Scientist: The target is a bacterial NAD-dependent epimerase/dehydratase family protein: MADIICNRYLVTGGAGFIGSHLCNALLAAGHQVIVLDDLSTGCRSNLDSRVTFYHGSITNPAIIRQAAASVDGIFHLAAILTVS

The starting antibody Fv, numbered sequentially along each chain, is: VH: EVKLHQSGAELVNPGASVKISCKAPGYSITDGNMEWVKQRPGHGLEWIGEIMPLFDYPNYNEKFKDKATFTADTSSNTAYMQLSSLTSDDSAVYYCAKDLFAYWGQGTTVTVSS VL: DIELTQSPSSMYASLGERVTITCKASQDIGKGVNWFQQKPGKSPKTLIYHATFLEDGVPSRFSGSGSGQDYSLIISSLEFEDMGIYYCLQYKETPLTFGGGTKLELK

The predicted pose of the binder on its target:
């Protein structure tokens, strides 16, 4: 049997269109997925039931810094997708 | 069916503290925010704040930041709210809620003697 | 803070009547609205999430609608068990805030 490395990832904006597809790809690769989304443009129905969902600010750097101690990686889609 | 179970009623003296527990049997407390709500008799509902248990990240309503402290113990699958420096204004029913209020605890009545 | 104004604050209605309860936000809340029912001596029970989605186990006579600042909870045909107090909640921004409640009583 091959050993599969299971990492834990945070995806900010993960309930959005792009984010939900990334979450599905990470789950398919055998990883744990945590989503942080404020649901401004995202939808919880986009998320697989295996995803751990947190509602909150997707631009607050304090949350991101605190989460870094609990995850193996962060996909900060909110910072990439914000246009103003 | 997810059921949140809160600790029992508290009758306490002014100036004391209480710690209310909230358990989610069969449901990990790390799965989503734990919300805390205050309801005074005959009054509406007030959001005290929330915690993201996996990150140990609390977010308080400014009105309650000096009153309430949230913790979560993932090993016992239990969330806690401590209320400090109690006054008669703190006499209320306190609720925990989970998954953006999809699930509510049964409430904990705190009565501060006068 | 986002203020939610519920209307009416109380009402009487007859069995079988269509009931509409409104929740007006002080700013656009992007459908970040839940609706709750609370019966005397009980904890609140969620009826509607994200403005329009019916929570599991809630009767289909309940529905939600709205967008922007204006949201409604609708009971298509009132039943005796629907008596209680109804609250809206916004979760667009912290602090999360509740409406003042609507007491629904049998006429």
């Amino acid at each position: 049997m091959a050993d599969i490395i299971c990492n834990r990832y945070l995806v900010t904006g993960g309930a959005g269109f792009i984010g939900s597809h990334l979450c599905n790809a990470l789950l398919a690769a055998g990883h744990q997925v945590i989503v942080l989304d404020d649901l401004s443009t995202g939808c919880r129905s986009n998320l697989d039931s295996r995803v751990t969902f947190y509602h909150g600010s997707i631009t607050n750097p304090a949350i991101i810094r605190q989460a870094a101690a609990s995850v193996d990686g962060i996909f900060h889609l909110a910072a990439i997708l914000t246009v103003s | 069916e997810v059921k949140l179970h809160q600790s029992g009623a508290e009758l306490v003296n002014p100036g004391a503290s209480v710690k209310i527990s909230c358990k989610a049997p069969g449901y990990s407390i790390t799965d989503g925010n734990m919300e805390w709500v205050k309801q005074r008799p005959g009054h509406g509902l007030e959001w005290i704040g929330e915690i993201m248990p996996l990150f140990d990240y609390p977010n308080y309503n400014e009105k309650f930041k000096d009153k309430a402290t949230f913790t979560a113990d993932t090993s016992s699958n239990t969330a806690y709210m401590q209320l400090s420096s109690l006054t008669s204004d703190d006499s209320a029913v306190y609720y925990c809620a989970k998954d953006l209020f999809a699930y509510w605890g049964q409430g904990t009545t705190v009565t501060v003697s006068s | 803070d986002i203020e939610l104004t519920q209307s009416p604050s109380s009402m009487y209605a007859s069995l079988g009547e269509r009931v509409t309860i409104t929740c007006k936000a002080s700013q656009d809340i992007g459908k970040g609205v839940n609706w709750f029912q609370q019966k005397p001596g009980k904890s609140p029970k969620t009826l509607i999430y994200h403005a329009t989605f019916l929570e599991d186990g809630v009767p289909s006579r309940f529905s939600g609608s709205g967008s922007g600042q204006d949201y409604s909870l609708i009971i298509s045909s009132l039943e005796f068990e629907d008596m209680g107090i109804y609250y809206c909640l916004q979760y667009k921004e912290t602090p999360l805030t509740f409406g003042g409640g609507t007491k629904l009583e049998l006429k």

Colleague: All structures and binding outcomes here are predicted rather than measured.

Scientist: The first variant changes heavy-chain glycine 32 to histidine, light-chain glycine 32 to glutamine and light-chain phenylalanine 53 to lysine. The heavy-chain glycine grazes target Thr52, Phe53 and Tyr54; the others have no stable contact. Is binding tighter or looser?

Colleague: Tighter, as predicted, so this becomes the baseline. Heavy-chain His32 and light-chain Gln32 hydrogen-bond to the target backbone at Phe53 and Leu39, respectively, while light-chain Lys53 stays unengaged. Polar side chains probably bridge gaps that glycine cannot, though no substitution is tested alone.

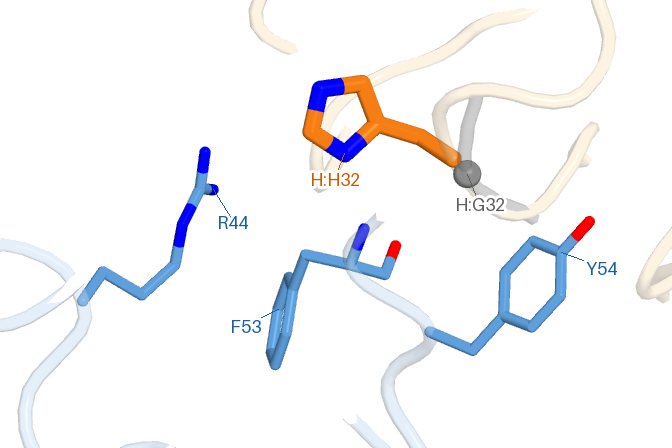
Heavy-chain glycine 32 (gray) to histidine (orange), with target Arg44, Phe53 and Tyr54 (blue). Throughout, dashed lines are the polar contacts of just the one model drawn; some don't hold up in repeat predictions, and the text doesn't count them.

Scientist: Heavy-chain Phe101 has no lasting target contact. Does phenylalanine 101 to tyrosine weaken or strengthen the association?

Colleague: Neither, in the prediction. Tyrosine finds no partner either, and the baseline stays.

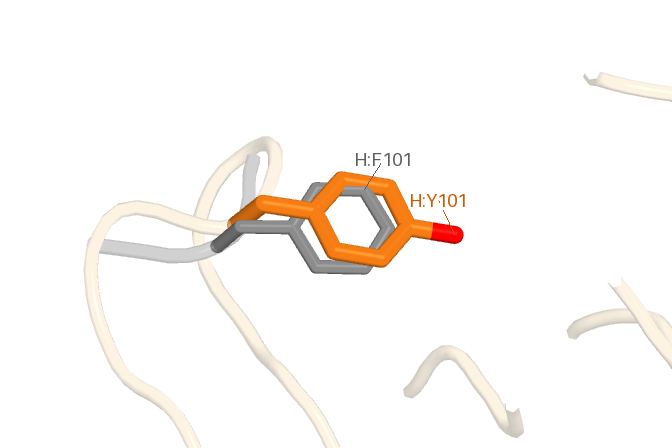
Heavy-chain phenylalanine 101 to tyrosine.

Scientist: Heavy-chain Tyr57 hydrogen-bonds to target Asn60 and lies against Ala62, Ile63 and Gln66. Would tyrosine 57 to glutamine be a step backward?

Colleague: Yes, predicted binding worsens sharply, and no reliable complex emerges. Glutamine probably cannot replace the ring's broad contact with that helix.

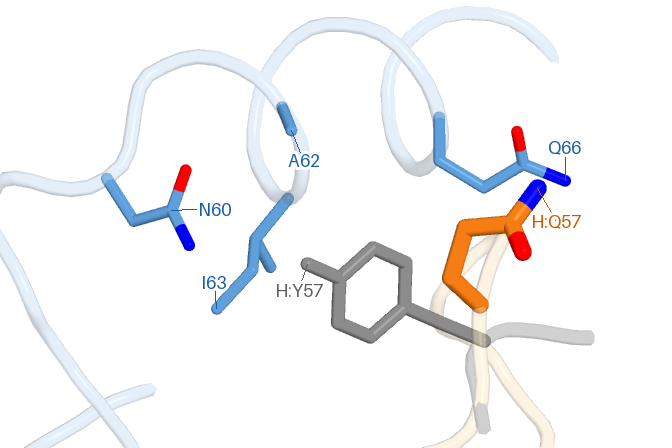
Heavy-chain tyrosine 57 to glutamine, overlaid on the baseline pose, with target Asn60, Ala62, Ile63 and Gln66.

Scientist: What happens with heavy-chain leucine 54 to tyrosine, tyrosine 57 to valine and aspartate 99 to tryptophan? The leucine touches target Arg8, Ile34 and Tyr54, the tyrosine covers that helix, and the aspartate forms a salt bridge with target Arg44.

Colleague: Modelled binding gets much weaker. The new tyrosine hydrogen-bonds to target Arg8, valine keeps the helix contacts without the Asn60 bond, and tryptophan rests against target Arg44 and Phe53. Losing the original ring and salt bridge may outweigh these gains, even though light-chain Glu55 now pairs with target Arg44.

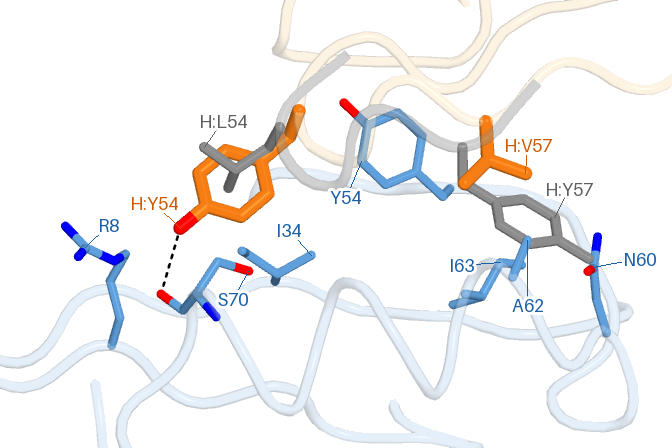
Heavy-chain leucine 54 to tyrosine and tyrosine 57 to valine, with target Arg8, Tyr54, Asn60 and Ile63.

Scientist: Would heavy-chain aspartate 31 to phenylalanine, phenylalanine 55 to tyrosine and aspartate 56 to tyrosine hurt the grip? Originally, the first bonds backbone to backbone with target Phe53, the second nestles among target Leu10, Ile34, Tyr54, Ala67 and Ser70, and the third brushes target Gln66.

Colleague: Yes, the predicted grip is far weaker, with no trustworthy pose. A hydroxyl in that largely nonpolar pocket could be costly, but the effects cannot be separated.

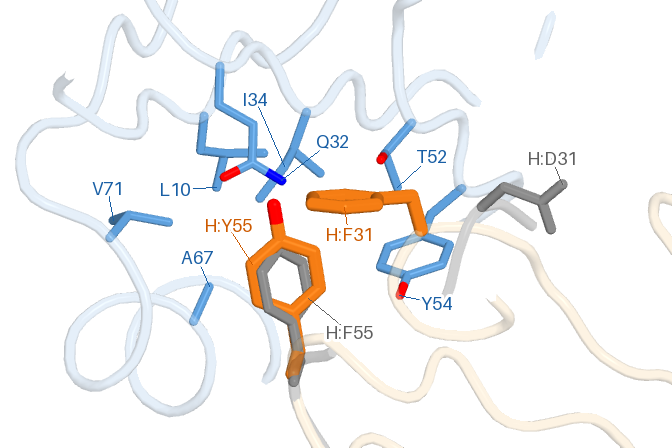
Heavy-chain phenylalanine 55 to tyrosine and aspartate 31 to phenylalanine, overlaid on the baseline pose, with target Leu10, Ile34, Thr52 and Tyr54.

Scientist: Heavy-chain Asn33 touches target Tyr54 and His55, hydrogen-bonding to the latter's backbone. Is the asparagine 33 to leucine variant tighter or looser?

Colleague: Far looser by prediction, and its placement is uncertain. Leucine is similar in size, so the missing polar group is the likely cause.

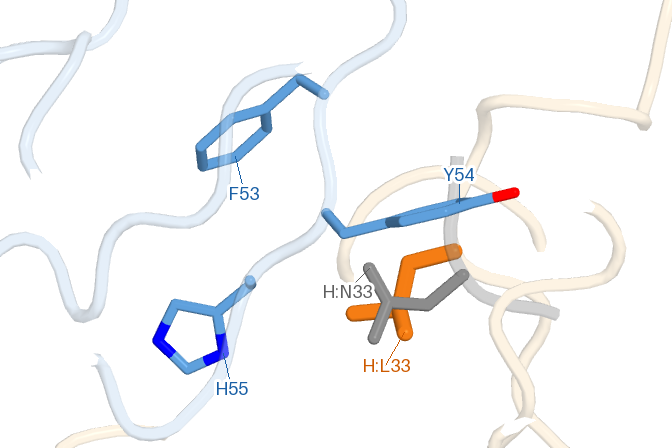
Heavy-chain asparagine 33 to leucine, overlaid on the baseline pose, with target Phe53, Tyr54 and His55.

Scientist: Heavy-chain Pro53 leans on target Tyr54. Does proline 53 to lysine weaken or strengthen the association?

Colleague: It greatly weakens the computed association, leaving no dependable pose. Proline may shape the loop that presents its hydrophobic neighbours.

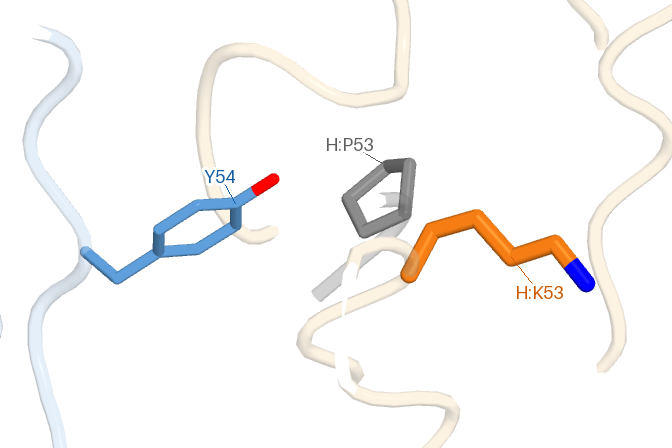
Heavy-chain proline 53 to lysine, with target Tyr54.

Scientist: Would heavy-chain proline 53 to serine, phenylalanine 55 to aspartate and aspartate 99 to asparagine be a step backward? These meet the target's Tyr54, nonpolar pocket and Arg44, respectively.

Colleague: Yes, a large one in predicted binding, with the complex unresolved. A looser loop, a buried charge and a lost salt bridge could each contribute.

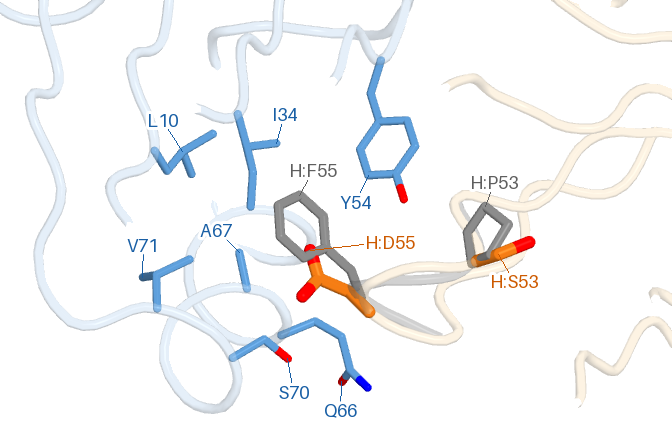
Heavy-chain phenylalanine 55 to aspartate and proline 53 to serine, overlaid on the baseline pose, with target Leu10, Ile34, Tyr54 and Ala67.

Scientist: Heavy-chain Ala102 has no consistent target contact. What happens with alanine 102 to lysine?

Colleague: Predicted binding improves, making this the baseline. Lysine only skims target Arg44, a like charge, which hardly explains the gain. Nearby adjustments may matter: the backbone of heavy-chain Asp99 gains a hydrogen bond to that arginine, and heavy-chain His32 trades its bond to target Phe53 for packing.

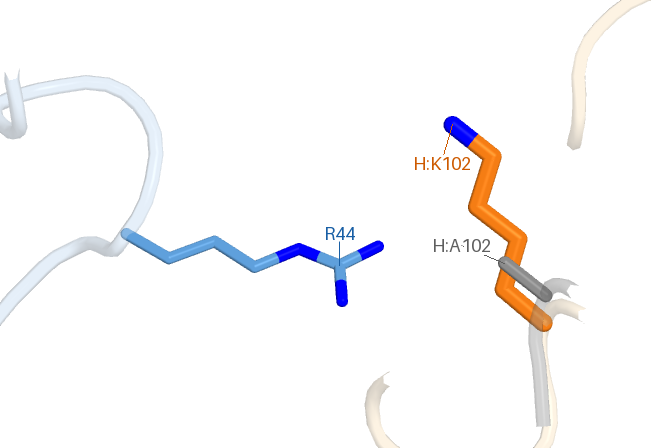
Heavy-chain alanine 102 to lysine, with target Arg44.

Scientist: Heavy-chain Asn33 still touches target Tyr54 and bonds to the His55 backbone. Would asparagine 33 to serine hurt the grip?

Colleague: Yes, modelled binding falls steeply. Serine only grazes target Phe53, Tyr54 and His55. Together with the leucine result, this suggests that the position needs both polarity and reach.

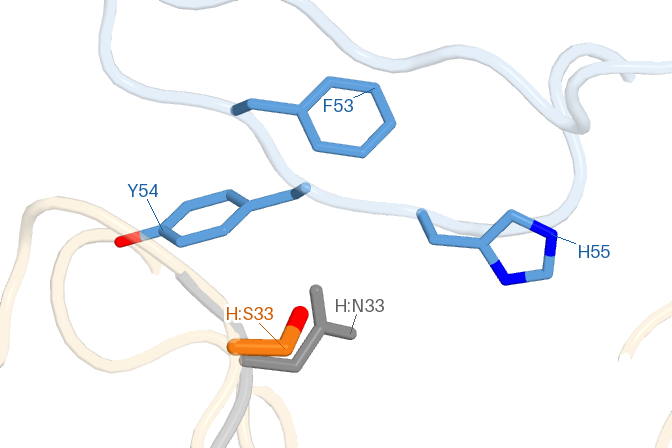
Heavy-chain asparagine 33 to serine, with target Phe53, Tyr54 and His55.

Scientist: Light-chain Thr52 has no regular target partner. Is the threonine 52 to asparagine variant tighter or looser?

Colleague: Neither; predicted affinity roughly matches the baseline, which stays. Asparagine is likewise unengaged.

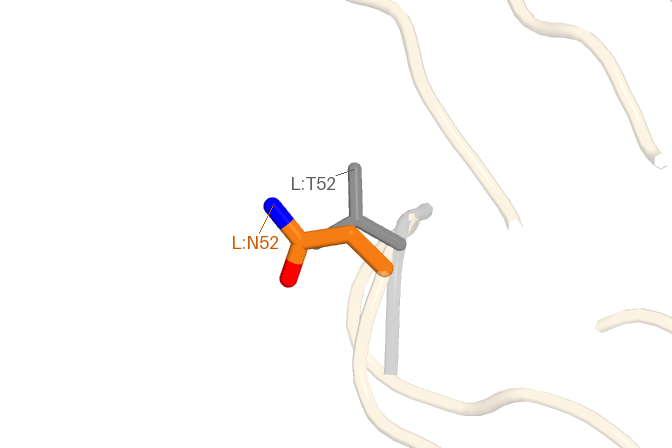
Light-chain threonine 52 to asparagine.

Scientist: Take heavy-chain phenylalanine 55 to aspartate and aspartate 56 to glutamate, plus light-chain tyrosine 91 to asparagine. The phenylalanine fills the pocket, the old aspartate's backbone bonds to target Gln66, and the tyrosine touches target His55. Does the association weaken or strengthen?

Colleague: It is predicted to weaken greatly, without a credible pose. Charge in the pocket is again a suspect, though not isolated.

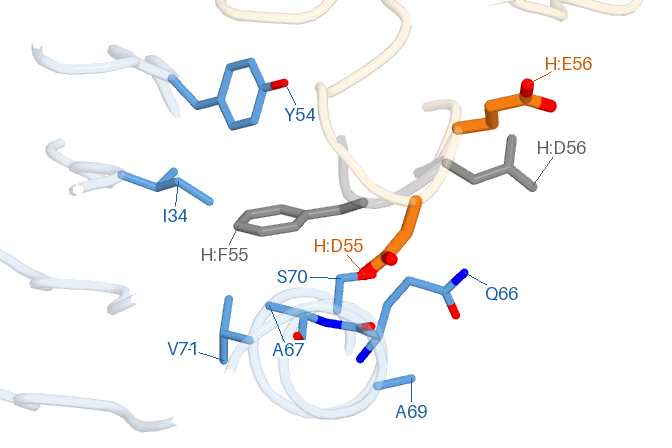
Heavy-chain phenylalanine 55 to aspartate and aspartate 56 to glutamate, overlaid on the baseline pose, with target Ile34, Tyr54 and Gln66.

Scientist: Light-chain Leu96 makes no stable target contact. Would leucine 96 to asparagine be a step backward?

Colleague: No, a predicted step forward, and the new baseline. Asparagine makes none either, but light-chain Gln32 gains hydrogen bonds to target His55 and the Asp38 backbone, while light-chain Tyr91 leaves that histidine. The benefit is probably indirect.

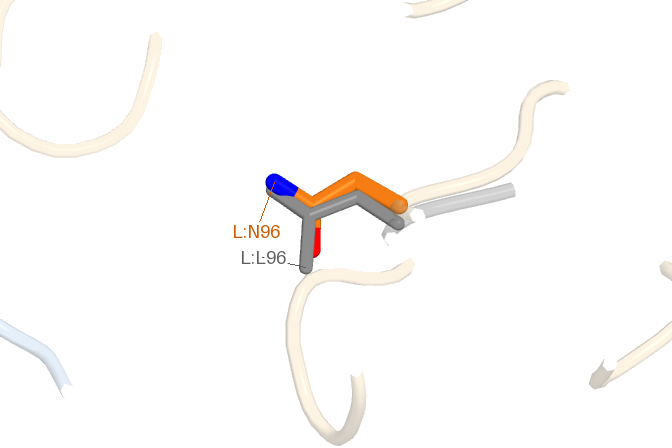
Light-chain leucine 96 to asparagine.

Scientist: What happens with heavy-chain aspartate 31 to phenylalanine, phenylalanine 55 to tryptophan and aspartate 56 to glutamate? The aspartates' backbones bond to target Phe53 and Gln66, and the original phenylalanine occupies the pocket.

Colleague: Computed binding gets much weaker, with no convincing placement. Tryptophan may be too bulky, but either other substitution could be responsible.

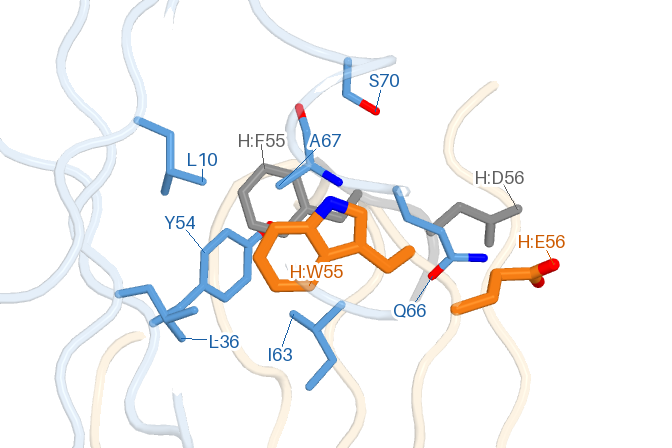
Heavy-chain phenylalanine 55 to tryptophan and aspartate 56 to glutamate, with target Leu10, Tyr54, Gln66 and Ala67.

Scientist: Heavy-chain Phe55 contacts target Leu10, Ile34, Tyr54 and Ala67. Would phenylalanine 55 to leucine alone hurt the grip?

Colleague: No, binding is expected to hold steady. Leucine keeps all of those but Leu10, suggesting that nonpolar character matters more than aromaticity. The baseline retains phenylalanine.

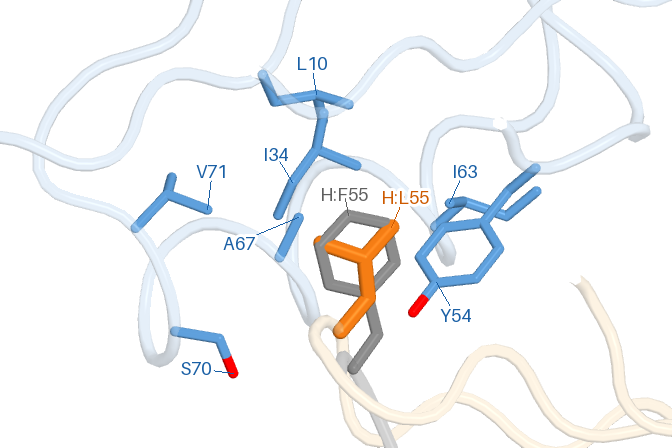
Heavy-chain phenylalanine 55 to leucine, with target Leu10, Ile34, Tyr54 and Ala67.

Scientist: Heavy-chain Tyr57 now covers target Ala62, Ile63 and Gln66 without bonding to Asn60. Is the tyrosine 57 to aspartate variant tighter or looser?

Colleague: Much looser in the prediction. The pose shifts, and aspartate makes only a backbone hydrogen bond to target Gln66. This again points to the value of ring packing.

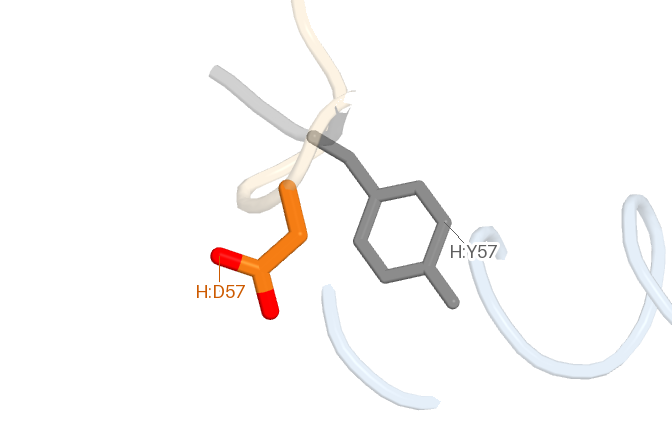
Heavy-chain tyrosine 57 to aspartate, with the baseline binder overlaid on the new pose.

Scientist: Heavy-chain His32 again hydrogen-bonds to the target's Phe53 backbone. Does histidine 32 to lysine weaken or strengthen the association?

Colleague: Neither, as modelled, so histidine stays. Lysine lies against target Phe53, perhaps offsetting the lost bond and its closeness to the target's positive Arg44.

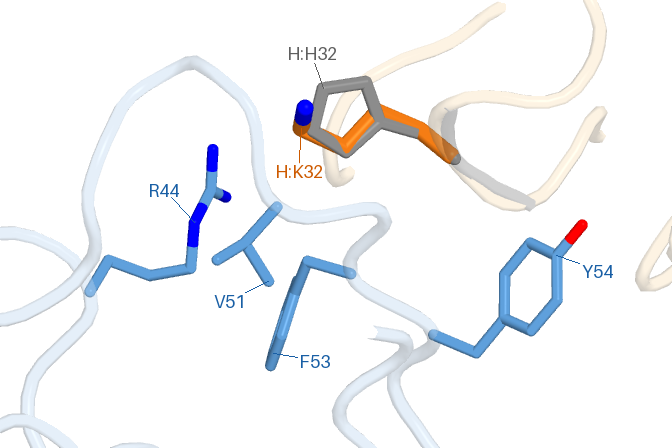
Heavy-chain histidine 32 to lysine, with target Arg44, Val51, Phe53 and Tyr54.

Scientist: Heavy-chain Thr30 bonds through its backbone to target Tyr54. Would threonine 30 to aspartate be a step backward?

Colleague: No, predicted binding essentially stands still, and threonine stays. The bond persists, presumably because it needs no particular side chain.

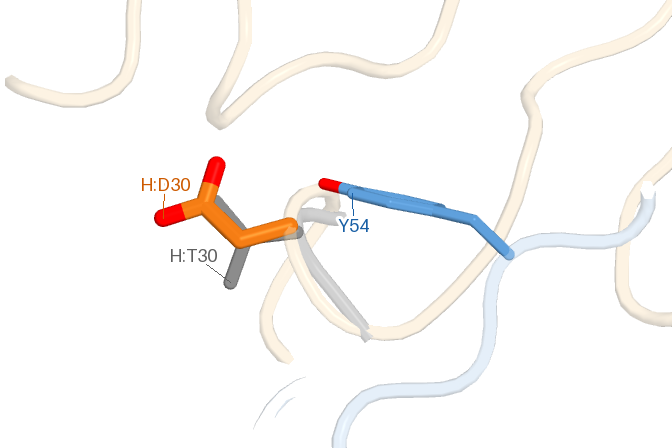
Heavy-chain threonine 30 to aspartate, with target Tyr54.

Scientist: Which design is best overall?

Colleague: The one carrying heavy-chain His32 and Lys102 with light-chain Gln32, Lys53 and Asn96. It has a confidently modelled interface and is predicted to bind far better than the start: VH: EVKLHQSGAELVNPGASVKISCKAPGYSITDHNMEWVKQRPGHGLEWIGEIMPLFDYPNYNEKFKDKATFTADTSSNTAYMQLSSLTSDDSAVYYCAKDLFKYWGQGTTVTVSS VL: DIELTQSPSSMYASLGERVTITCKASQDIGKQVNWFQQKPGKSPKTLIYHATKLEDGVPSRFSGSGSGQDYSLIISSLEFEDMGIYYCLQYKETPNTFGGGTKLELK

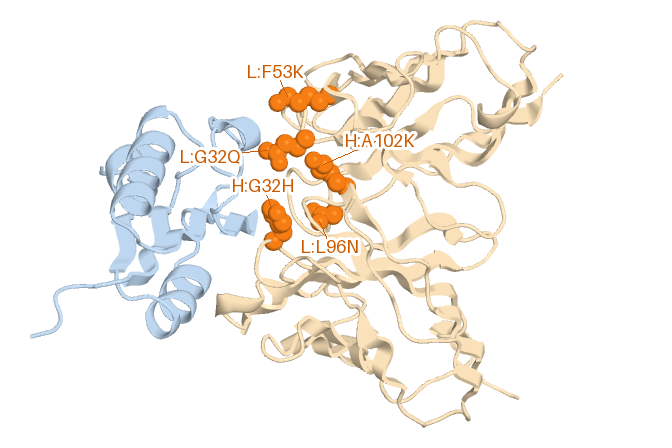
The final complex, with the target pale blue, the binder pale orange and substituted side chains as orange spheres.

Scientist: What does this target want from a binder?

Colleague: The predictions favor a hydrophobic heavy-chain loop around target Tyr54, made of Met52, Pro53, Leu54 and phenylalanine or leucine at 55, with heavy-chain Tyr57 against the adjacent helix. They also favor polar side chains that reach the target's backbone, especially heavy-chain Asn33 and probably heavy-chain His32 and light-chain Gln32, while heavy-chain Asp99 pairs with target Arg44. Heavy-chain Lys102 and light-chain Asn96 seem to help indirectly.

On the heavy chain, the predictions argue against shortening Asn33 or making it nonpolar, replacing Pro53 with lysine, or exchanging the Tyr57 ring for a smaller polar group. Charge or extra bulk at heavy-chain 55 also looks risky, although that evidence comes only from combined substitutions.